The target is a LacI/GalR-like sensor domain from a transcriptional regulator of Actinomycetes.

Target sequence: MAYVSGPERHWSTQRRREGVERALAAAGLPLAPELVLLGQWSEAWGRAAAARLLRRDPEVDGVVCGSDQIARGVADGLREADAEVPGQVAIVGFDNWDVMVEAARPPLTTVDPNLTTLGRLAATRLMDAIDGRDLPSGVHLQPCDLILRQSSV

Starting binder, a 93-residue miniprotein: HGRFEEAAEEFLKIARELAEKLFEDPEMIDQIIESLRDAFDGILNAKNADEGREKVREFVEKIHSEFGHSSPMIEFVSFVKGFLEQFVDLMAS

The predicted pose of the binder on its target:
Amino acid sequence: MAYVSGPERHWSTQRRREGVERALAAAGLPLAPELVLLGQWSEAWGRAAAARLLRRDPEVDGVVCGSDQIARGVADGLREADAEVPGQVAIVGFDNWDVMVEAARPPLTTVDPNLTTLGRLAATRLMDAIDGRDLPSGVHLQPCDLILRQSSV
Amino acid sequence: HGRFEEAAEEFLKIARELAEKLFEDPEMIDQIIESLRDAFDGILNAKNADEGREKVREFVEKIHSEFGHSSPMIEFVSFVKGFLEQFVDLMAS
């Protein structure tokens, strides 16, 4: 299994990496450090990363990508190297960005963080707080903190 | 009306805090938040929910057109879009 994601210094990159590491550990699947490739939030990076993955481990059979743009690039790079997706290498993206997901060949499997629904909930909770309807029981909840916790899954 | 104006100002603070965590360029953050303020002004002055939803769509299109589709940007815009859509719905109720 490999992880291909955006810039190392980005909060989202590290939170998603931690989530992937936890999920793989729960499944008994190690994520070797040499198969963690960090770069940019782009298709071009994903394409370059695919070539690098195949050189480092020709037996790689799964790639978790930090974004759908990266995943599409990885898929393109693997196809150019005559690796079958998903037959030889399975790819999972992130964001559920429908234009990118539907244009990929094969169509891309992706993690949807459901942030639009979280945004709707935040609006309801903010209005309830302003109206005095849902007062915290001694704990102050920040919608920003809730979002940050959800995005680390 | 007054409570919706208050909610918009509070959310602008929340959105800035989130943007500061997700993005590195202070000028880009300022431009995003200014565009969000403009969207709230448009929504608060909208004659009906459909006009309000149009302002939400315009904001989403503007931000992606100007700043692209990096994954942190998709996260930010998705969350803000959800907030704005619910804000419109709550105003219309």
């Amino acid at each position: 299994m490999a992880y291909v994601s955006g810039p190392e210094r980005h909060w989202s990159t590290q939170r998603r990496r931690e989530g992937v590491e936890r999920a793989l550990a729960a499944a008994g699947l190690p994520l070797a450090p040499e198969l963690v490739l960090l770069g940019q939030w782009s298709e071009a990076w994903g394409r370059a990363a695919a070539a690098r993955l195949l050189r480092r481990d020709p037996e790689v059979d799964g790639v978790v990508c930090g974004s759908d743009q990266i995943a599409r690039g990885v898929a393109d790079g693997l196809r150019e190297a005559d690796a079958e997706v998903p037959g030889q290498v399975a790819i999972v993206g992130f964001d559920n960005w429908d234009v990118m997901v539907e244009a990929a060949r094969p169509p891309l499997t992706t993690v949807d963080p459901n942030l639009t629904t979280l945004g709707r909930l935040a609006a309801t909770r903010l209005m309830d707080a302003i109206d005095g309807r849902d007062l915290p029981s001694g704990v102050h909840l920040q919608p920003c903190d809730l979002i940050l916790r959800q995005s680390s899954v | 009306h007054g409570r919706f104006e208050e909610a918009a100002e509070e959310f602008l603070k929340i959105a800035r805090e989130l943007a500061e965590k997700l993005f590195e360029d202070p000028e880009m953050i300022d431009q995003i938040i200014e565009s969000l303020r403009d969207a709230f002004d448009g929504i608060l002055n909208a004659k009906n929910a459909d006009e309000g939803r149009e302002k939400v769509r315009e904001f989403v299109e503007k931000i992606h057109s100007e700043f692209g589709h990096s994954s942190p940007m998709i996260e930010f815009v998705s969350f803000v879009k959800g907030f704005l859509e619910q804000f419109v719905d709550l105003m219309a109720s």

The site includes a largely hydrophobic helix spanning target L115 to D131, alongside a patch formed by R9, W11, R16, W41, D95 and W97. The binder meets it mainly through helices 1 and 4. All structures and binding effects here are computational predictions, with no experimental measurements behind them.

Problem: In binder helix 1, what follows from L to Y at position 18 and K to V at position 21?

Solution: The ranking is essentially unchanged, so the starting design remains the current lead. Y18 keeps the leucine's contact with target I147 but loses C144, while V21 meets W11 instead of L148. These exchanges may cancel or simply matter little.

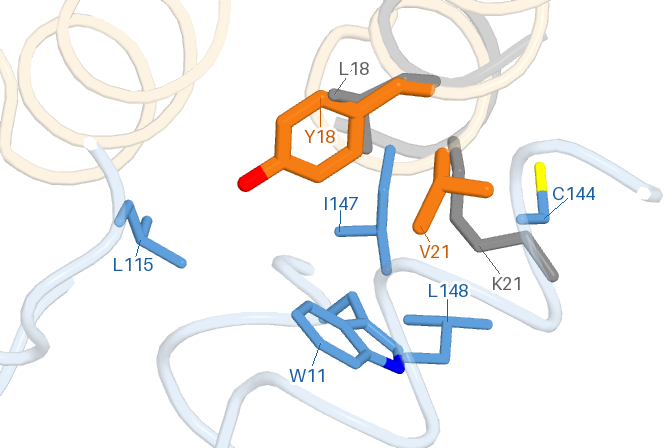
Positions 18 (L to Y) and 21 (K to V) near target W11, I147 and L148, with old side chains gray, new ones orange and target residues blue. Only one of the repeated predictions is pictured each time, with dashes for its possible hydrogen bonds; the discussion ignores those that don't recur across predictions.

Problem: How does helix 4 respond to S to G at position 71 and S to A at position 78?

Solution: This mutant ranks lower and cannot be placed reliably on the target. S71 hydrogen-bonds to target R16 and D95 and rests against W41, while S78 has a backbone hydrogen bond with T116. Both mutations remove a hydroxyl, and either could be responsible.

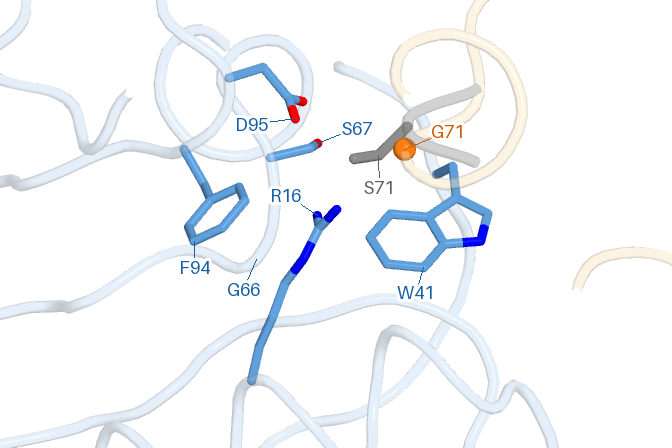
S to G at position 71, with target R16, W41 and D95.

Problem: What about F to S at position 79 with G to N at position 82, also in helix 4?

Solution: The pair is predicted to destabilize the complex greatly, and its binding geometry is uncertain. F79 covers target L118, G119, A122 and I147, a nonpolar surface that serine is too small to fill. G82 only grazes T116, G119 and R120, but asparagine might crowd them.

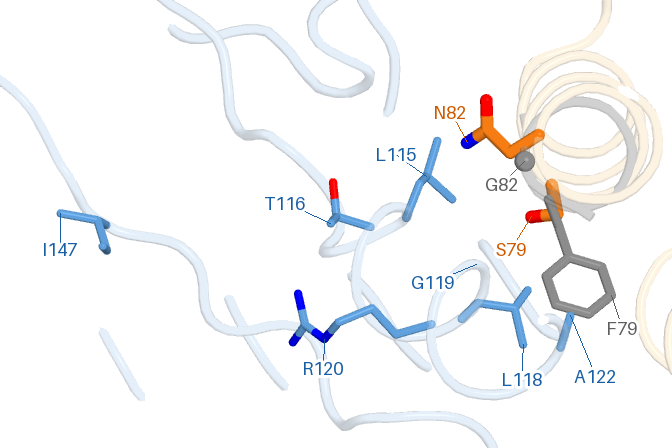
F to S at position 79 and G to N at position 82, with target T116, L118, G119 and A122.

Problem: What does G to D at position 82 do alone?

Solution: It ranks far lower, with no dependable placement. Although target R120 offers a nearby positive charge, the helices probably approach too closely at G119 to admit aspartate. Such crowding would fit the asparagine mutant too.

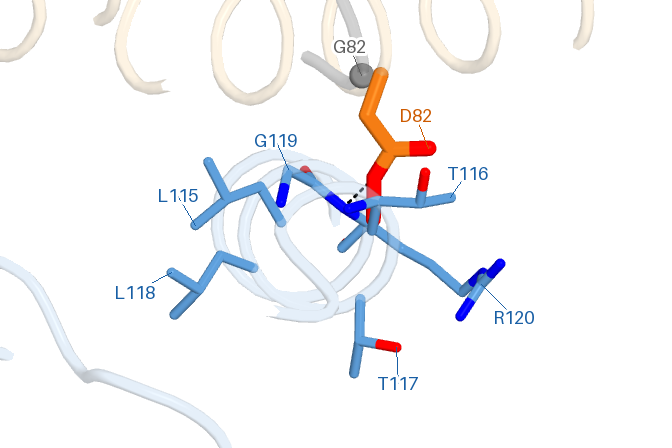
G to D at position 82, with target T116, G119 and R120.

Problem: In the loop after helix 1, what is the effect of E to D at position 24?

Solution: The mutation is predicted to stabilize the complex, and this mutant becomes the current lead. D24 retains the salt bridge to target R9 but loses the glutamate's packing against it, and binder L18 parts from target I147. The contacts do not explain the gain, though a shorter acid might form the bridge at less cost in flexibility.

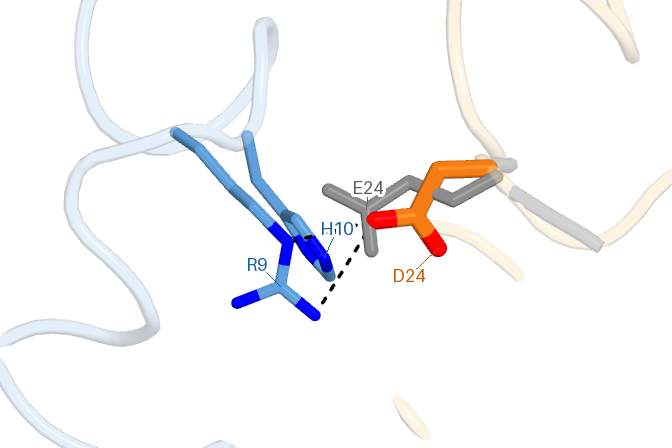
E to D at position 24, with target R9 and H10.

Problem: How does helix 4 fare with F to K at position 79 and L to Q at position 90?

Solution: The mutant ranks far below the current lead, and its position on the target is unresolved. F79 lies against target L118, G119 and A122, and L90 against M127. Putting charged and polar groups on these nonpolar surfaces is plausibly costly, though the two effects cannot be separated.

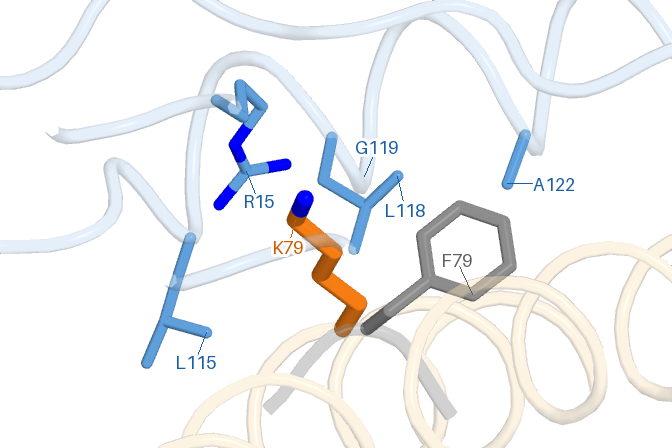
F to K at position 79, with target L118, G119 and A122.

Problem: What comes of S to D at position 71 with F to W at position 79?

Solution: Strong destabilization is predicted, without a trustworthy arrangement of the complex. Aspartate could pair with target R16, but it would also face D95, which accepts a hydrogen bond from S71. Tryptophan may be too bulky for the phenylalanine's place over G119. Either could cause the loss.

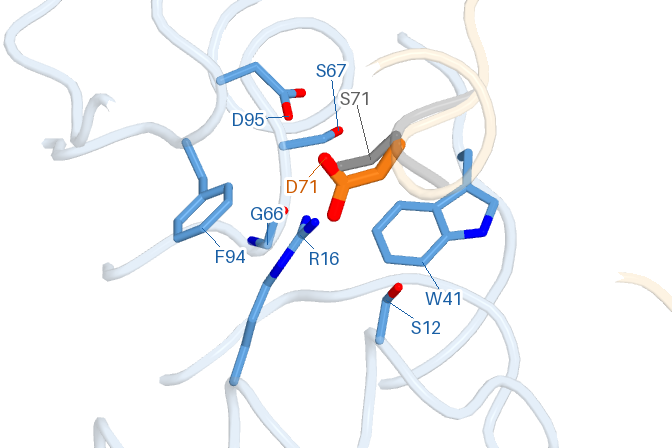
S to D at position 71, overlaid on the earlier design's pose, with target R16, W41 and D95.

Problem: What happens with F to N at position 11 in helix 1 and F to Y at position 83 in helix 4?

Solution: Together they rank lower. Position 11 only brushes target L126 before and after. Y83 keeps the phenylalanine's contacts with G119, A122 and A123 but loses L126. The added hydroxyl may suit this nonpolar patch poorly, or losing F11 may loosen the binder's own packing.

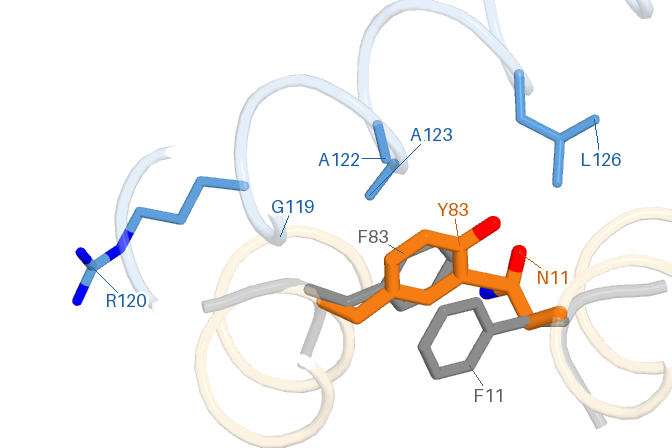
F to N at position 11 and F to Y at position 83, with target A122, A123 and L126.

Problem: Near the start of helix 1, what results from E to K at position 6 and A to L at position 7?

Solution: This mutant ranks far higher and takes over as the current lead. K6 rests on target I130, as the glutamate did. Where alanine reached only L126, L7 spans L126, M127 and I130. Greater hydrophobic burial is a likely explanation, but the charge reversal may also contribute.

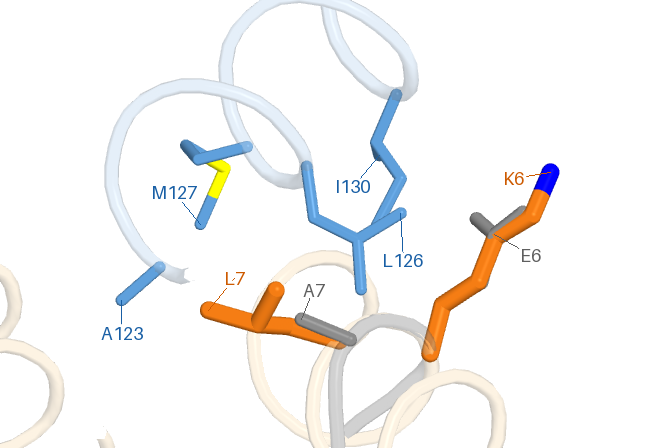
E to K at position 6 and A to L at position 7, with target L126, M127 and I130.

Problem: What if helix 4 carries P to G at position 72 and F to Y at position 83?

Solution: The ranking falls sharply, and no clear binding mode emerges. P72 sits against target W41, and F83 against A122, A123 and L126. Glycine removes the proline ring and frees the backbone, which may add to any cost of tyrosine. Neither mutation is tested alone.

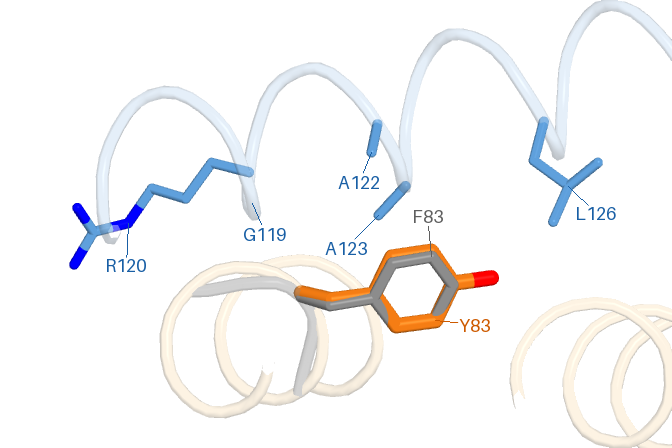
F to Y at position 83, overlaid on the earlier design's pose, with target A122, A123 and L126.

Problem: Back in helix 1, how does L to F at position 7 compare?

Solution: It ranks lower than the current lead. F7 keeps target L126, M127 and I130 and adds A123, so contact loss is not the explanation. A rigid ring may fit this surface less comfortably than branched leucine.

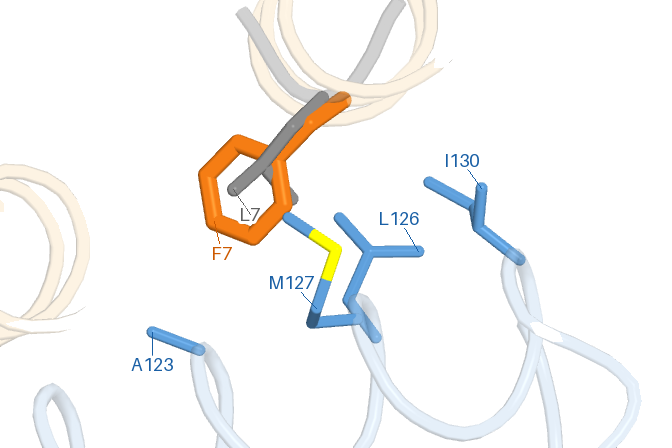
L to F at position 7, with target A123, L126, M127 and I130.

Problem: What is the result of K to L at position 21 with F to I at position 79?

Solution: The combination is predicted to destabilize the complex. Position 21 touches target W11 with either residue. I79, however, leaves L118, G119 and A122 for L115, while binder S78 also meets L115 and loses its backbone hydrogen bond with T116. This rearrangement points toward position 79 without isolating it.

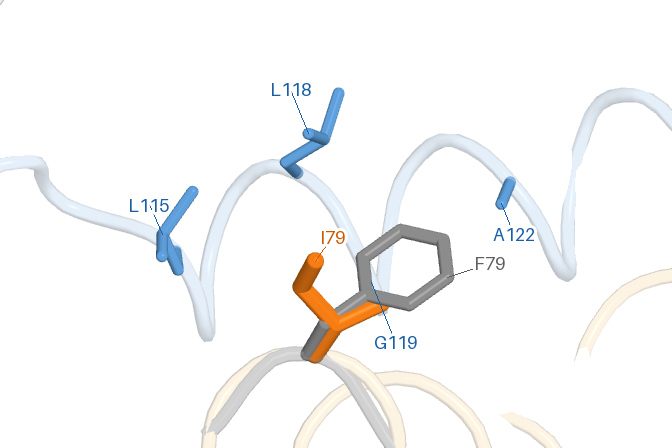
F to I at position 79, with target L115, L118, G119 and A122.

Problem: In helix 2, what does S to G at position 35 do?

Solution: The mutant ranks about level with the current lead and is not carried forward. Neither residue makes lasting contact with the target, which probably explains the indifference.

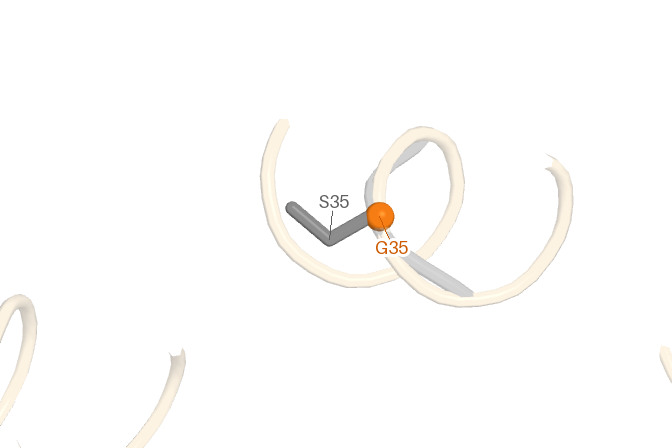
S to G at position 35, with no target residue close enough to draw.

Problem: How does F to P at position 79 fare by itself?

Solution: It ranks lower. Like isoleucine, proline contacts target L115 instead of L118, G119 and A122. New contacts from binder S78 to L115 and L90 to A123 apparently do not compensate. Proline may also distort helix 4, but every replacement tried here could reflect a poorer fit than phenylalanine's.

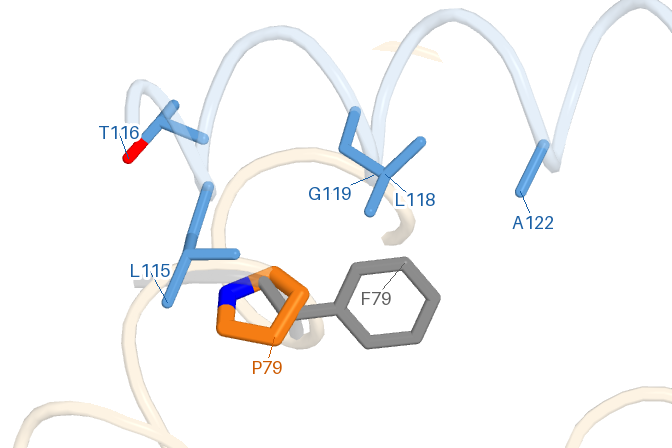
F to P at position 79, with target L115, L118, G119 and A122.

Problem: One turn earlier in helix 4, what follows from E to S at position 75?

Solution: The mutant ranks higher and becomes the current lead. E75 forms a salt bridge with target R16, hydrogen-bonds to S12 and touches L115, whereas S75 only hydrogen-bonds to R16. Fewer contacts do not explain a gain, but serine may avoid burying an acid near target D95.

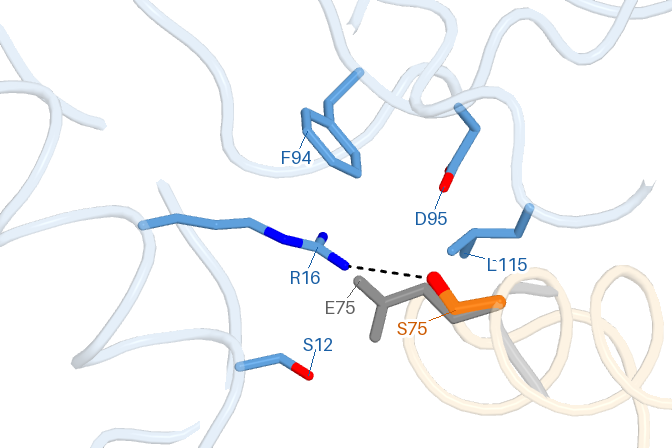
E to S at position 75, with target S12, R16, D95 and L115.

That mutant is the best design overall. It carries K6, L7, D24 and S75, ranks far above the start, and has a confidently predicted interface.

Final sequence: HGRFEKLAEEFLKIARELAEKLFDDPEMIDQIIESLRDAFDGILNAKNADEGREKVREFVEKIHSEFGHSSPMISFVSFVKGFLEQFVDLMAS

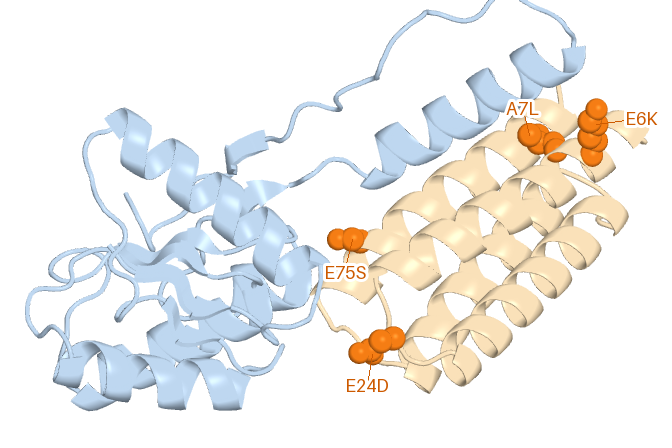
The final complex, with the target pale blue, the binder pale orange and side chains changed from the start as orange spheres.

The predictions favor well-fitted hydrophobic side chains along the target helix: binder L7 against L126, M127 and I130, with K6 beside it, and F79 and F83 over the surface from L118 to L126. Position 82 appears to need the tight clearance of glycine.

At the neighboring patch, they favor binder S71 and S75 hydrogen-bonding to target R16, P72 against W41, and a short acid at position 24 facing R9. The final model also retains salt bridges from binder R3 to target D131 and from E85 and D89 to R120, although these are never varied.

The predictions argue against aspartate at binder position 82, phenylalanine at position 7 and replacing F79. Changes at positions 71, 72, 78, 83 and 90 also accompany lower rankings, but only in pairs, so their individual costs remain uncertain.